# Editing a minibinder against a Variovorax DUF4188 protein

A phenylalanine on a strand of the target, a DUF4188 domain-containing protein from Variovorax, sits where two helices of an 87-residue minibinder meet its surface. Around that ring lies a largely hydrophobic patch bordered by a few basic side chains. All structures and outcomes here are computed rather than measured, with each effect judged by comparing predicted interfaces.

Target sequence: MINRERLTAKLEGDFVVFLIGMRINQPLKLHKWLPVAAAMPRMLKELQQQPERGLLHAELWFSRTILVLQYWRSMEQLLAYAKDKEAEHLPAWRAFNKAIGTDGSVGIWHETYAVSPGTYENIYVNMPPFGLGGAGALRSVAEANRSAAARLRATKSARADLRLP

Starting binder: HPPSEEEAAEDLALFALAMIVAIRKADKAEELAEESGGSGASAEEIAYYLRIAQRAQSYVMLYMRNGGGFTPEERERIRAFLREHLQ

Predicted complex (target, then binder):
């Protein structure tokens, strides 16, 4: 259900945005991409069932490129999951390594961003709860926060000591 | 009730085939768009292939949201869809 208001999300404290993707360059070569793609839902189910591991929210896009946008509590928790031999990411990691060392039939990428209060802003209009709105608290945009600069400053309020340079 | 080994294998195959249909039908729509420049008659055909691609994507999303599998009802629907659109 979409929300007809202008909304913005705030997530207290530091957090991490993690983007991971796989491009299926040669779809008929199932043995190259399918193991990686099949491991993704198992990993997400594990993380949803074990919130203490630190995944706050994920968004999934599905086309030629599979993209998973993830919001994590901390860098330490993300890195711990990536190294956990008992976690469902290990089958995905093995499939990823196998795919890289072949004929370019899959493309693999990821980007990781550490985010602090006052370093982000966001807005959602006519959207369901989405993105950071699934990880943090959604609020209506006040008149004072209609500009991106104002919204950026508003995410800093949890750090009242103003230690920015 | 965990799925049987046979059910899990079928669900993986249905997921893979849905992915292939999604990619190939979207590619067909793109090819038509490039050939026609988006003319009216081609626009209807482009929309047809995009609708099939979107339905296939919805089945891919179900597999992902279910943590790697389908319900019996979903499996029946996906079989029928693939029977009609897998080329």
């Amino acid at each position: 259900m979409i929300n007809r208001e202008r909304l913005t999300a705030k997530l207290e404290g530091d957090f991490v945005v993690f983007l991971i993707g796989m491009r299926i360059n040669q779809p008929l070569k199932l043995h190259k991409w399918l193991p990686v793609a099949a491991a993704m839902p198992r990993m997400l189910k594990e993380l949803q069932q074990q919130p203490e591991r630190g995944l706050l929210h994920a968004e999934l896009w599905f086309s030629r490129t599979i993209l998973v946008l993830q919001y994590w509590r901390s860098m330490e928790q993300l890195l711990a999951y990536a190294k956990d031999k008992e976690a469902e990411h290990l089958p995905a990691w093995r499939a990823f390594n196998k795919a890289i060392g072949t004929d370019g039939s899959v493309g693999i990428w990821h980007e990781t961003y550490a985010v602090s209060p006052g370093t982000y802003e966001n807005i959602y209009v006519n959207m369901p709860p989405f993105g950071l709105g699934g990880a943090g608290a959604l609020r209506s945009v006040a008149e004072a926060n209609r500009s991106a600069a104002a919204r950026l400053r508003a995410t800093k309020s949890a750090r009242a000591d103003l230690r920015l340079p | 009730h965990p799925p049987s080994e046979e059910e899990a294998a079928e669900d993986l195959a249905l997921f893979a085939l849905a992915m292939i249909v999604a990619i190939r039908k979207a590619d067909k729509a793109e090819e038509l768009a490039e050939e026609s420049g988006g003319s009216g008659a081609s626009a209807e055909e482009i929309a047809y292939y995009l609708r099939i691609a979107q339905r296939a994507q919805s089945y891919v999303m179900l597999y992902m949201r279910n943590g790697g599998g389908f319900t019996p009802e979903e499996r029946e629907r996906i079989r029928a869809f693939l029977r009609e659109h897998l080329q």

At the start, the binder's first helix lays Leu12, Phe15 and Ala16 against target Leu34. Further along, Met19, Ile20 and Ile23 continue the nonpolar face, and Asp27 forms a salt bridge with target Arg64. The second helix gathers Gln57, Val60, Met61 and Met64 around the target's phenylalanine, Phe62, while Tyr63 rests on target Pro41. Each trial edits the running best, which is initially this design.

## Trial 1: Ala18Leu

Ala18Leu, in the binder's first helix, is predicted to improve binding and is carried forward. Neither side chain makes steady contact with the target, although binder Phe15 now also reaches target Ala38. The benefit may be indirect, with the larger leucine adjusting how the helix sits.

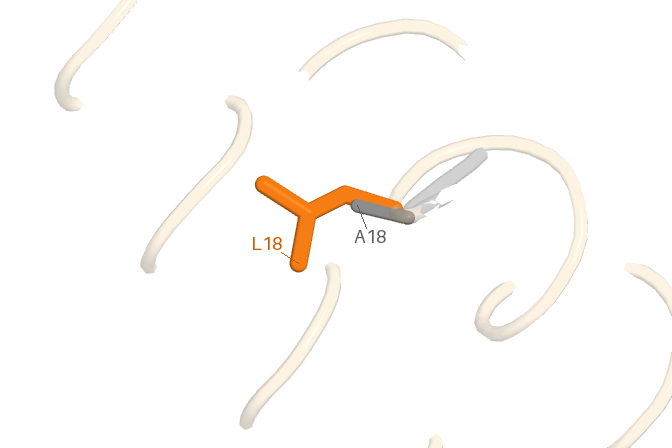
Ala18Leu is shown with the old side chain gray and the new one orange; target residues, blue in close-ups, are too distant to be drawn here. Here and below, any dashes link polar atoms that lie close in one sampled model; only those that persist from model to model count as bonds in the text.

## Trial 2: Met19Ala/Arg24Met

Together, Met19Ala/Arg24Met are predicted to strengthen binding, and both first-helix edits join the running best. Alanine at position 19 keeps methionine's contacts with target Trp33 and Phe62 but gives up Ile66. Arg24 had no steady partner, whereas Met24 grazes target Leu28. A smaller residue may let the helix settle more comfortably, and methionine suits a neighbouring leucine, but this trial cannot separate the two effects.

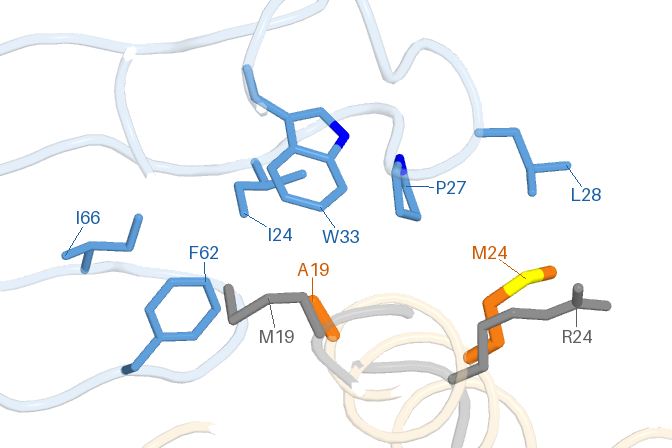
Met19Ala/Arg24Met appears with target Ile24, Pro27, Leu28, Trp33, Phe62 and Ile66.

## Trial 3: Leu12Lys

Leu12Lys leaves predicted binding about the same, so leucine stays. Lysine preserves this first-helix position's contact with target Leu34 and adds Ala38. Its long hydrocarbon stem can probably stand in for leucine while the charged tip remains in water.

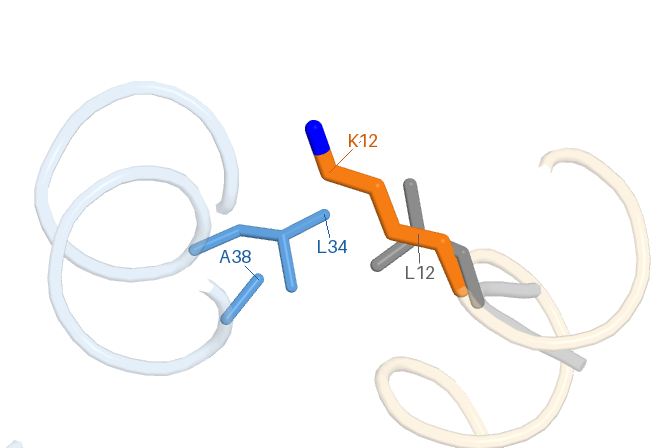
Leu12Lys is drawn beside target Leu34 and Ala38.

## Trial 4: Leu12Met/Ile23Trp/Met61Phe

The combination Leu12Met/Ile23Trp/Met61Phe is predicted to impair binding severely and is dropped. In the running best, Leu12 touches target Leu34, Ile23 fits among target Ile24, Pro27 and Arg64, and Met61 lies along the target strand from Leu60 to Phe62. The variant cannot be placed reliably, so its contacts are unknown. The bulky new rings may crowd the interface, though no single edit can be blamed.

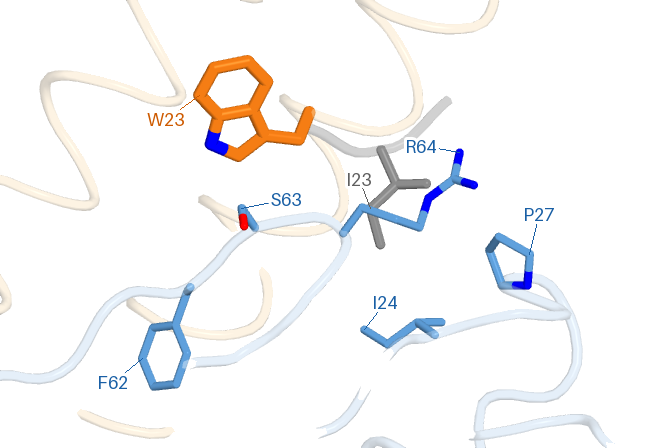
Ile23Trp is shown among target Ile24, Pro27, Phe62, Ser63 and Arg64.

## Trial 5: Leu12Arg/Gln57Ile/Gly67Asn

Leu12Arg/Gln57Ile/Gly67Asn is predicted to weaken binding greatly, and the running best stands. Besides replacing the leucine on target Leu34, it removes Gln57, which hydrogen-bonds to the backbone of target Phe62, and Gly67, a loop residue that skims target Pro41, Arg42 and Lys45. No trustworthy arrangement of the complex emerges. Isoleucine's side chain cannot make that hydrogen bond, and asparagine needs more room than glycine, so either could contribute.

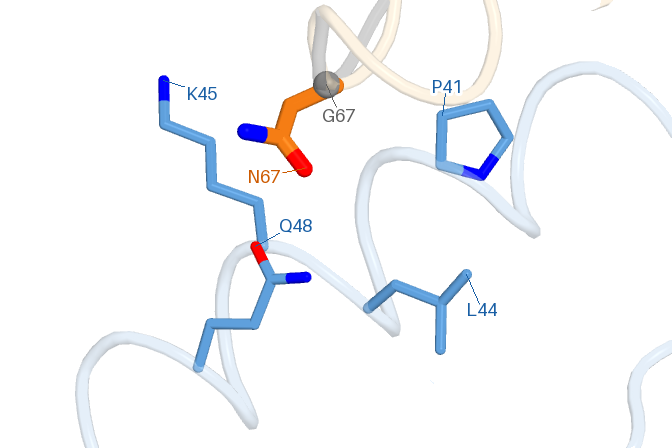
Gly67Asn appears near target Pro41, Leu44, Lys45 and Gln48.

## Trial 6: Phe15Trp

Phe15Trp is predicted to impair binding sharply and is not kept. From the first helix, phenylalanine reaches target Leu34, Ala37, Ala38 and Phe62; tryptophan retains the helical partners but loses Phe62. That modest change hardly explains so large a drop. The larger indole may fit poorly against the shallow surface formed by the target's alanines.

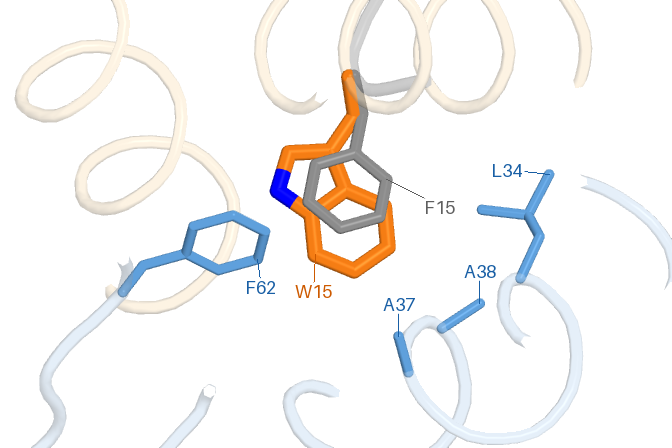
Phe15Trp is shown with target Leu34, Ala37, Ala38 and Phe62.

## Trial 7: Ala19Leu

Ala19Leu is predicted to weaken binding, so alanine remains. Leucine still touches target Trp33 but no longer Phe62. Binder Phe15 also loses that phenylalanine, while binder Met64 gains target Met40. These shifts suggest that extra bulk at position 19 nudges the binder out of its preferred seat, even when the side chain is hydrophobic.

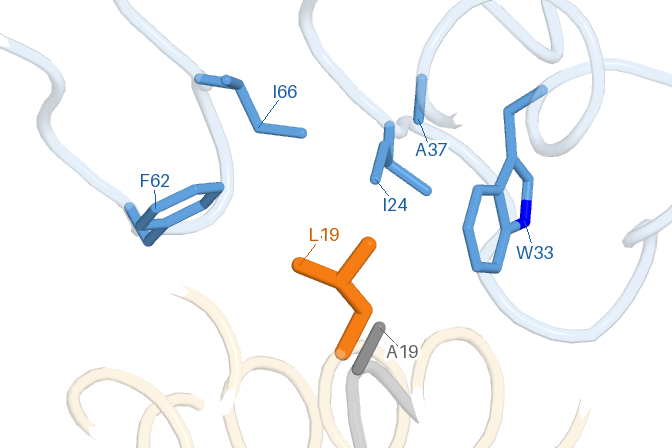
Ala19Leu is drawn among target Ile24, Trp33, Ala37, Phe62 and Ile66.

## Trial 8: Ala41Glu/Ser42Asn

With Ala41Glu/Ser42Asn, predicted binding is essentially unchanged, and the pair is not adopted. Both positions lie in a binder loop that has no lasting contact with the target before or after. The new polar groups presumably face solvent.

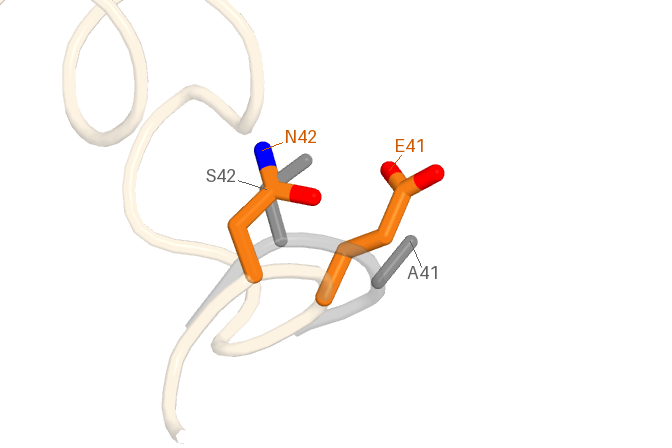
Ala41Glu/Ser42Asn is shown with no target residue near enough to draw.

## Trial 9: Leu12Trp/Phe15Ile/Val60Ile

Leu12Trp/Phe15Ile/Val60Ile is predicted to weaken binding by a wide margin and is discarded. Binder Leu12 and Phe15 normally cover the target helix around Leu34, and Val60 presses on target Phe62. The variant's position on the target is too uncertain to read contacts from. All the replacements are hydrophobic, which suggests a problem of shape without revealing where it lies.

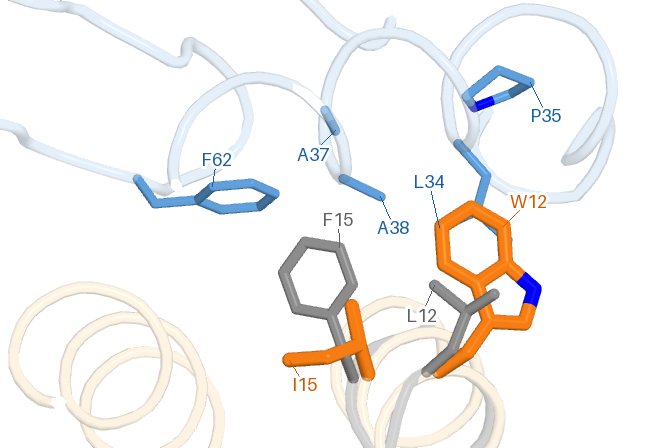
Leu12Trp/Phe15Ile, with the variant overlaid on the earlier design's pose, appears beside target Leu34, Pro35, Ala37, Ala38 and Phe62.

## Trial 10: Ala19Glu

The edit Ala19Glu is predicted to impair binding and is set aside. Glutamate keeps alanine's contacts with target Trp33 and Phe62 and adds Ile24, while binder Met64 picks up target Met40. Added contact need not help: fitting a larger, charged side chain among nonpolar ones probably costs more than the packing returns.

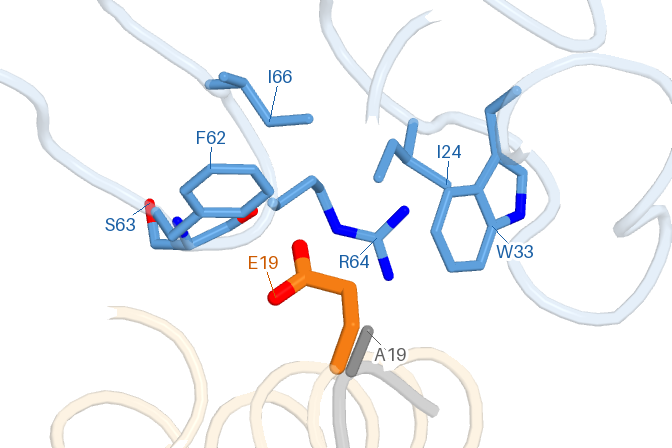
Ala19Glu is shown with target Ile24, Trp33, Phe62, Ser63, Arg64 and Ile66.

## Trial 11: Gly67Pro

Gly67Pro is predicted to impair binding heavily, leaving the running best as it is. Glycine, just past the second helix, lightly brushes target Pro41, Arg42 and Lys45; with proline there is no dependable model of the complex. Glycine is tiny and adopts backbone angles that proline cannot, and this loop may need either property. That reading also fits the earlier variant containing Gly67Asn.

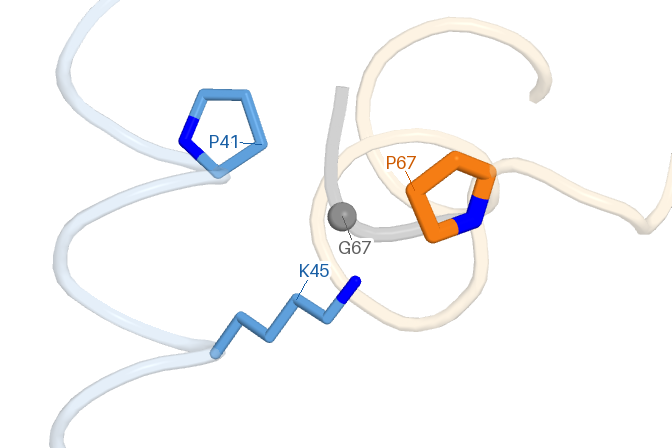
Gly67Pro, superimposed on the earlier design's pose, is drawn with target Pro41 and Lys45.

## Trial 12: Phe15Ile/Ala16Ser/Ile23Val

Phe15Ile/Ala16Ser/Ile23Val is predicted to weaken binding drastically and goes no further. It removes the ring lying on the target helix, puts a hydroxyl where Ala16 meets target Leu34, and shortens the side chain facing target Ile24, Pro27 and Arg64. New contacts cannot be assigned with confidence. Erosion of the first helix's hydrophobic face is a plausible cause, with each edit's share unknown.

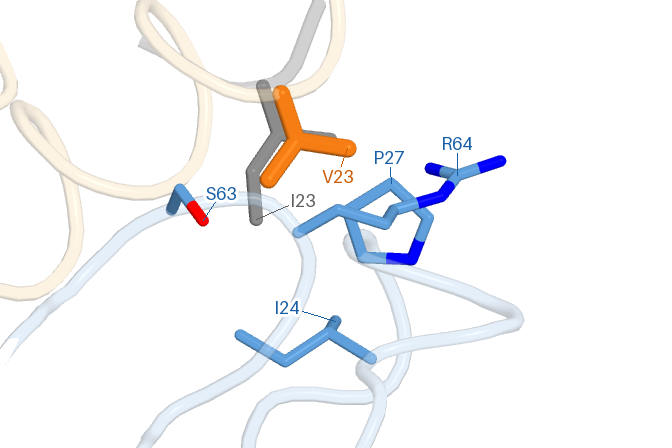
Ile23Val appears with target Ile24, Pro27, Ser63 and Arg64.

## Trial 13: Ser42Asn/Leu62Ile/Gly69Ser

Ser42Asn/Leu62Ile/Gly69Ser is predicted to improve binding, making this variant the running best. Binder positions 42 and 69 lie in loops and 62 in the second helix, and none steadily touches the target in either design. Elsewhere, binder Met64 gains target Met40, while both it and binder Phe15 lose target Phe62. These contacts do not explain the gain, and no edit can be credited alone.

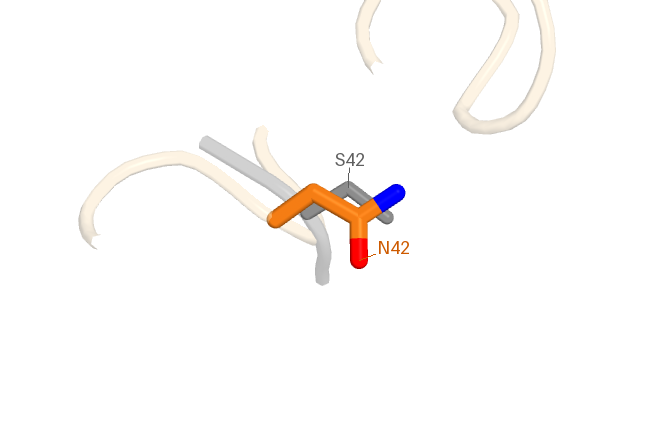
Ser42Asn is shown without target residues, as none lies close enough.

## Trial 14: Ala8Glu

Ala8Glu makes no appreciable difference to predicted binding, and alanine is retained. This position early in the first helix stays clear of steady target contact with either residue, so the added charge probably sits in water.

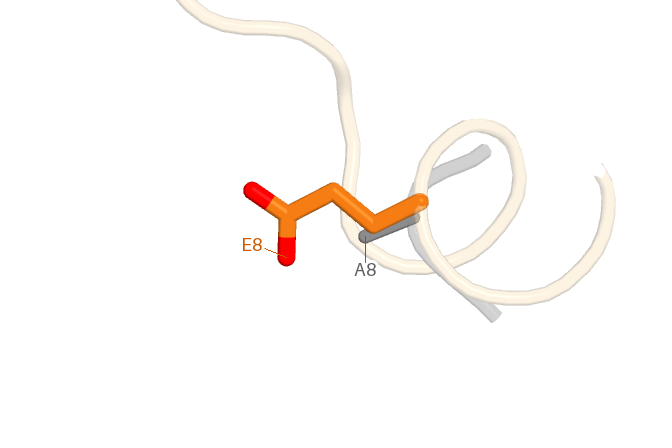
Ala8Glu is drawn with no target residue in range.

## Trial 15: Ile23Val/Met24Ala/Glu76Pro

Ile23Val/Met24Ala/Glu76Pro is predicted to impair binding and is not carried forward. Valine keeps target Pro27 and Arg64 but falls short of Ile24. Binder Met24, which by now rests against target Leu28, loses that contact on becoming alanine. Position 76 has no steady target partner either way, but proline could disturb the third helix. Lost packing, a strained fold or both may be responsible.

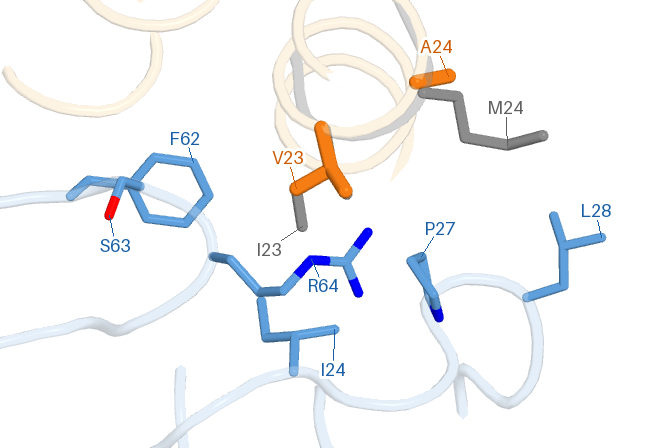
Ile23Val/Met24Ala appears with target Ile24, Pro27, Leu28, Phe62, Ser63 and Arg64.

## Trial 16: Leu12Arg

Leu12Arg on its own is predicted to leave binding much as it was, so the running best is unchanged. Like lysine, arginine keeps target Leu34 and adds Ala38, probably through its aliphatic stem. This points toward Gln57Ile, Gly67Asn or both as the trouble in trial 5, although the surrounding sequence now differs slightly.

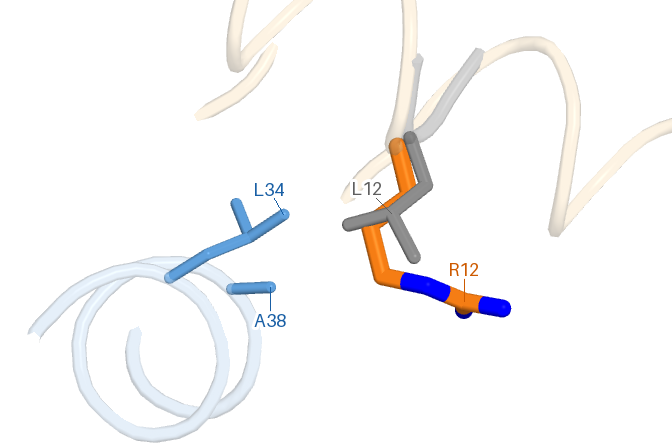
Leu12Arg is shown next to target Leu34 and Ala38.

## Trial 17: Ala19Gln

Ala19Gln is predicted to weaken binding, and alanine again stays. Glutamine keeps target Trp33, trades Phe62 for Ile24 and hydrogen-bonds to the backbone of Ser63. Binder Phe15 and Met64 regain target Phe62, and Met64 leaves target Met40. Since nonpolar, charged and neutral polar replacements all trail alanine, size is the likeliest common cause.

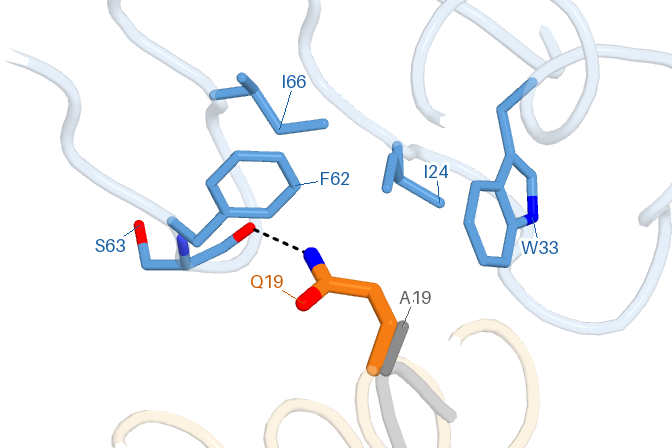
Ala19Gln is drawn among target Ile24, Trp33, Phe62, Ser63 and Ile66.

## Trial 18: Tyr63Arg/Gly68Met

Tyr63Arg/Gly68Met is predicted to impair binding greatly and is rejected. In the running best, Tyr63 lies against target Pro41, which the loop residue Gly68 just reaches. The variant finds no reliable placement. Aromatic rings pack well on proline, so losing tyrosine may matter, as may crowding the loop with methionine.

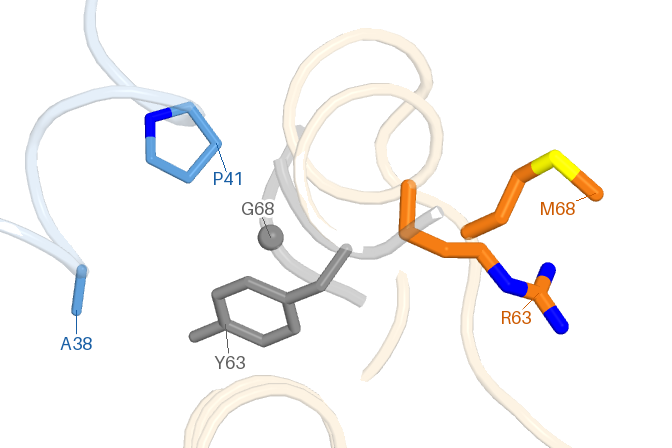
Tyr63Arg/Gly68Met, laid over the earlier design's pose, is shown with target Ala38 and Pro41.

## The resulting design

The best design overall comes from trial 13 and carries Ala18Leu/Met19Ala/Arg24Met/Ser42Asn/Leu62Ile/Gly69Ser. Together, these edits are predicted to strengthen binding greatly over the start, and the interface is modelled with confidence.

Final binder: HPPSEEEAAEDLALFALLAIVAIMKADKAEELAEESGGSGANAEEIAYYLRIAQRAQSYVMIYMRNGGSFTPEERERIRAFLREHLQ

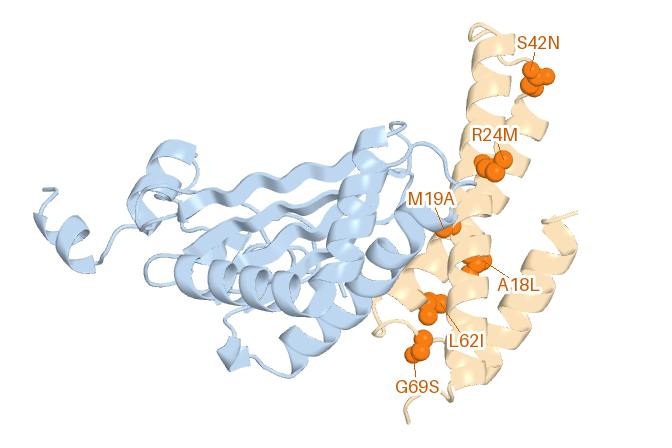
The whole final complex is shown with the target pale blue, the binder pale orange and the side chains that differ from the start as orange spheres.

## What this target wants from a binder

The predictions favor a closely fitted hydrophobic face on the first helix: Phe15 and Ala16 against the target helix around Leu34, a small Ala19 beside target Trp33 and Phe62, and Ile20, Ile23 and Met24 over the target's Ile24 to Leu30 stretch. Binder Asp27 pairs with target Arg64, though it was never varied. Position 12 is more forgiving, accepting leucine, lysine or arginine.

On the second helix, the favored design sets Val60 and Met61 against target Phe62, and Tyr63 and Met64 against target Pro41. Binder Gln57 and Arg65 hydrogen-bond to the target strand's backbone at Phe62 and Leu60, respectively. None of these binder positions was edited alone, so their individual importance is less certain.

The predictions disfavor larger residues at binder position 19, tryptophan at 15 and proline in place of Gly67, along with reshaping several contact residues at once. Positions away from the interface appear safer to vary and can bring predicted gains, whereas an extra contact or hydrogen bond is no guarantee of a better fit.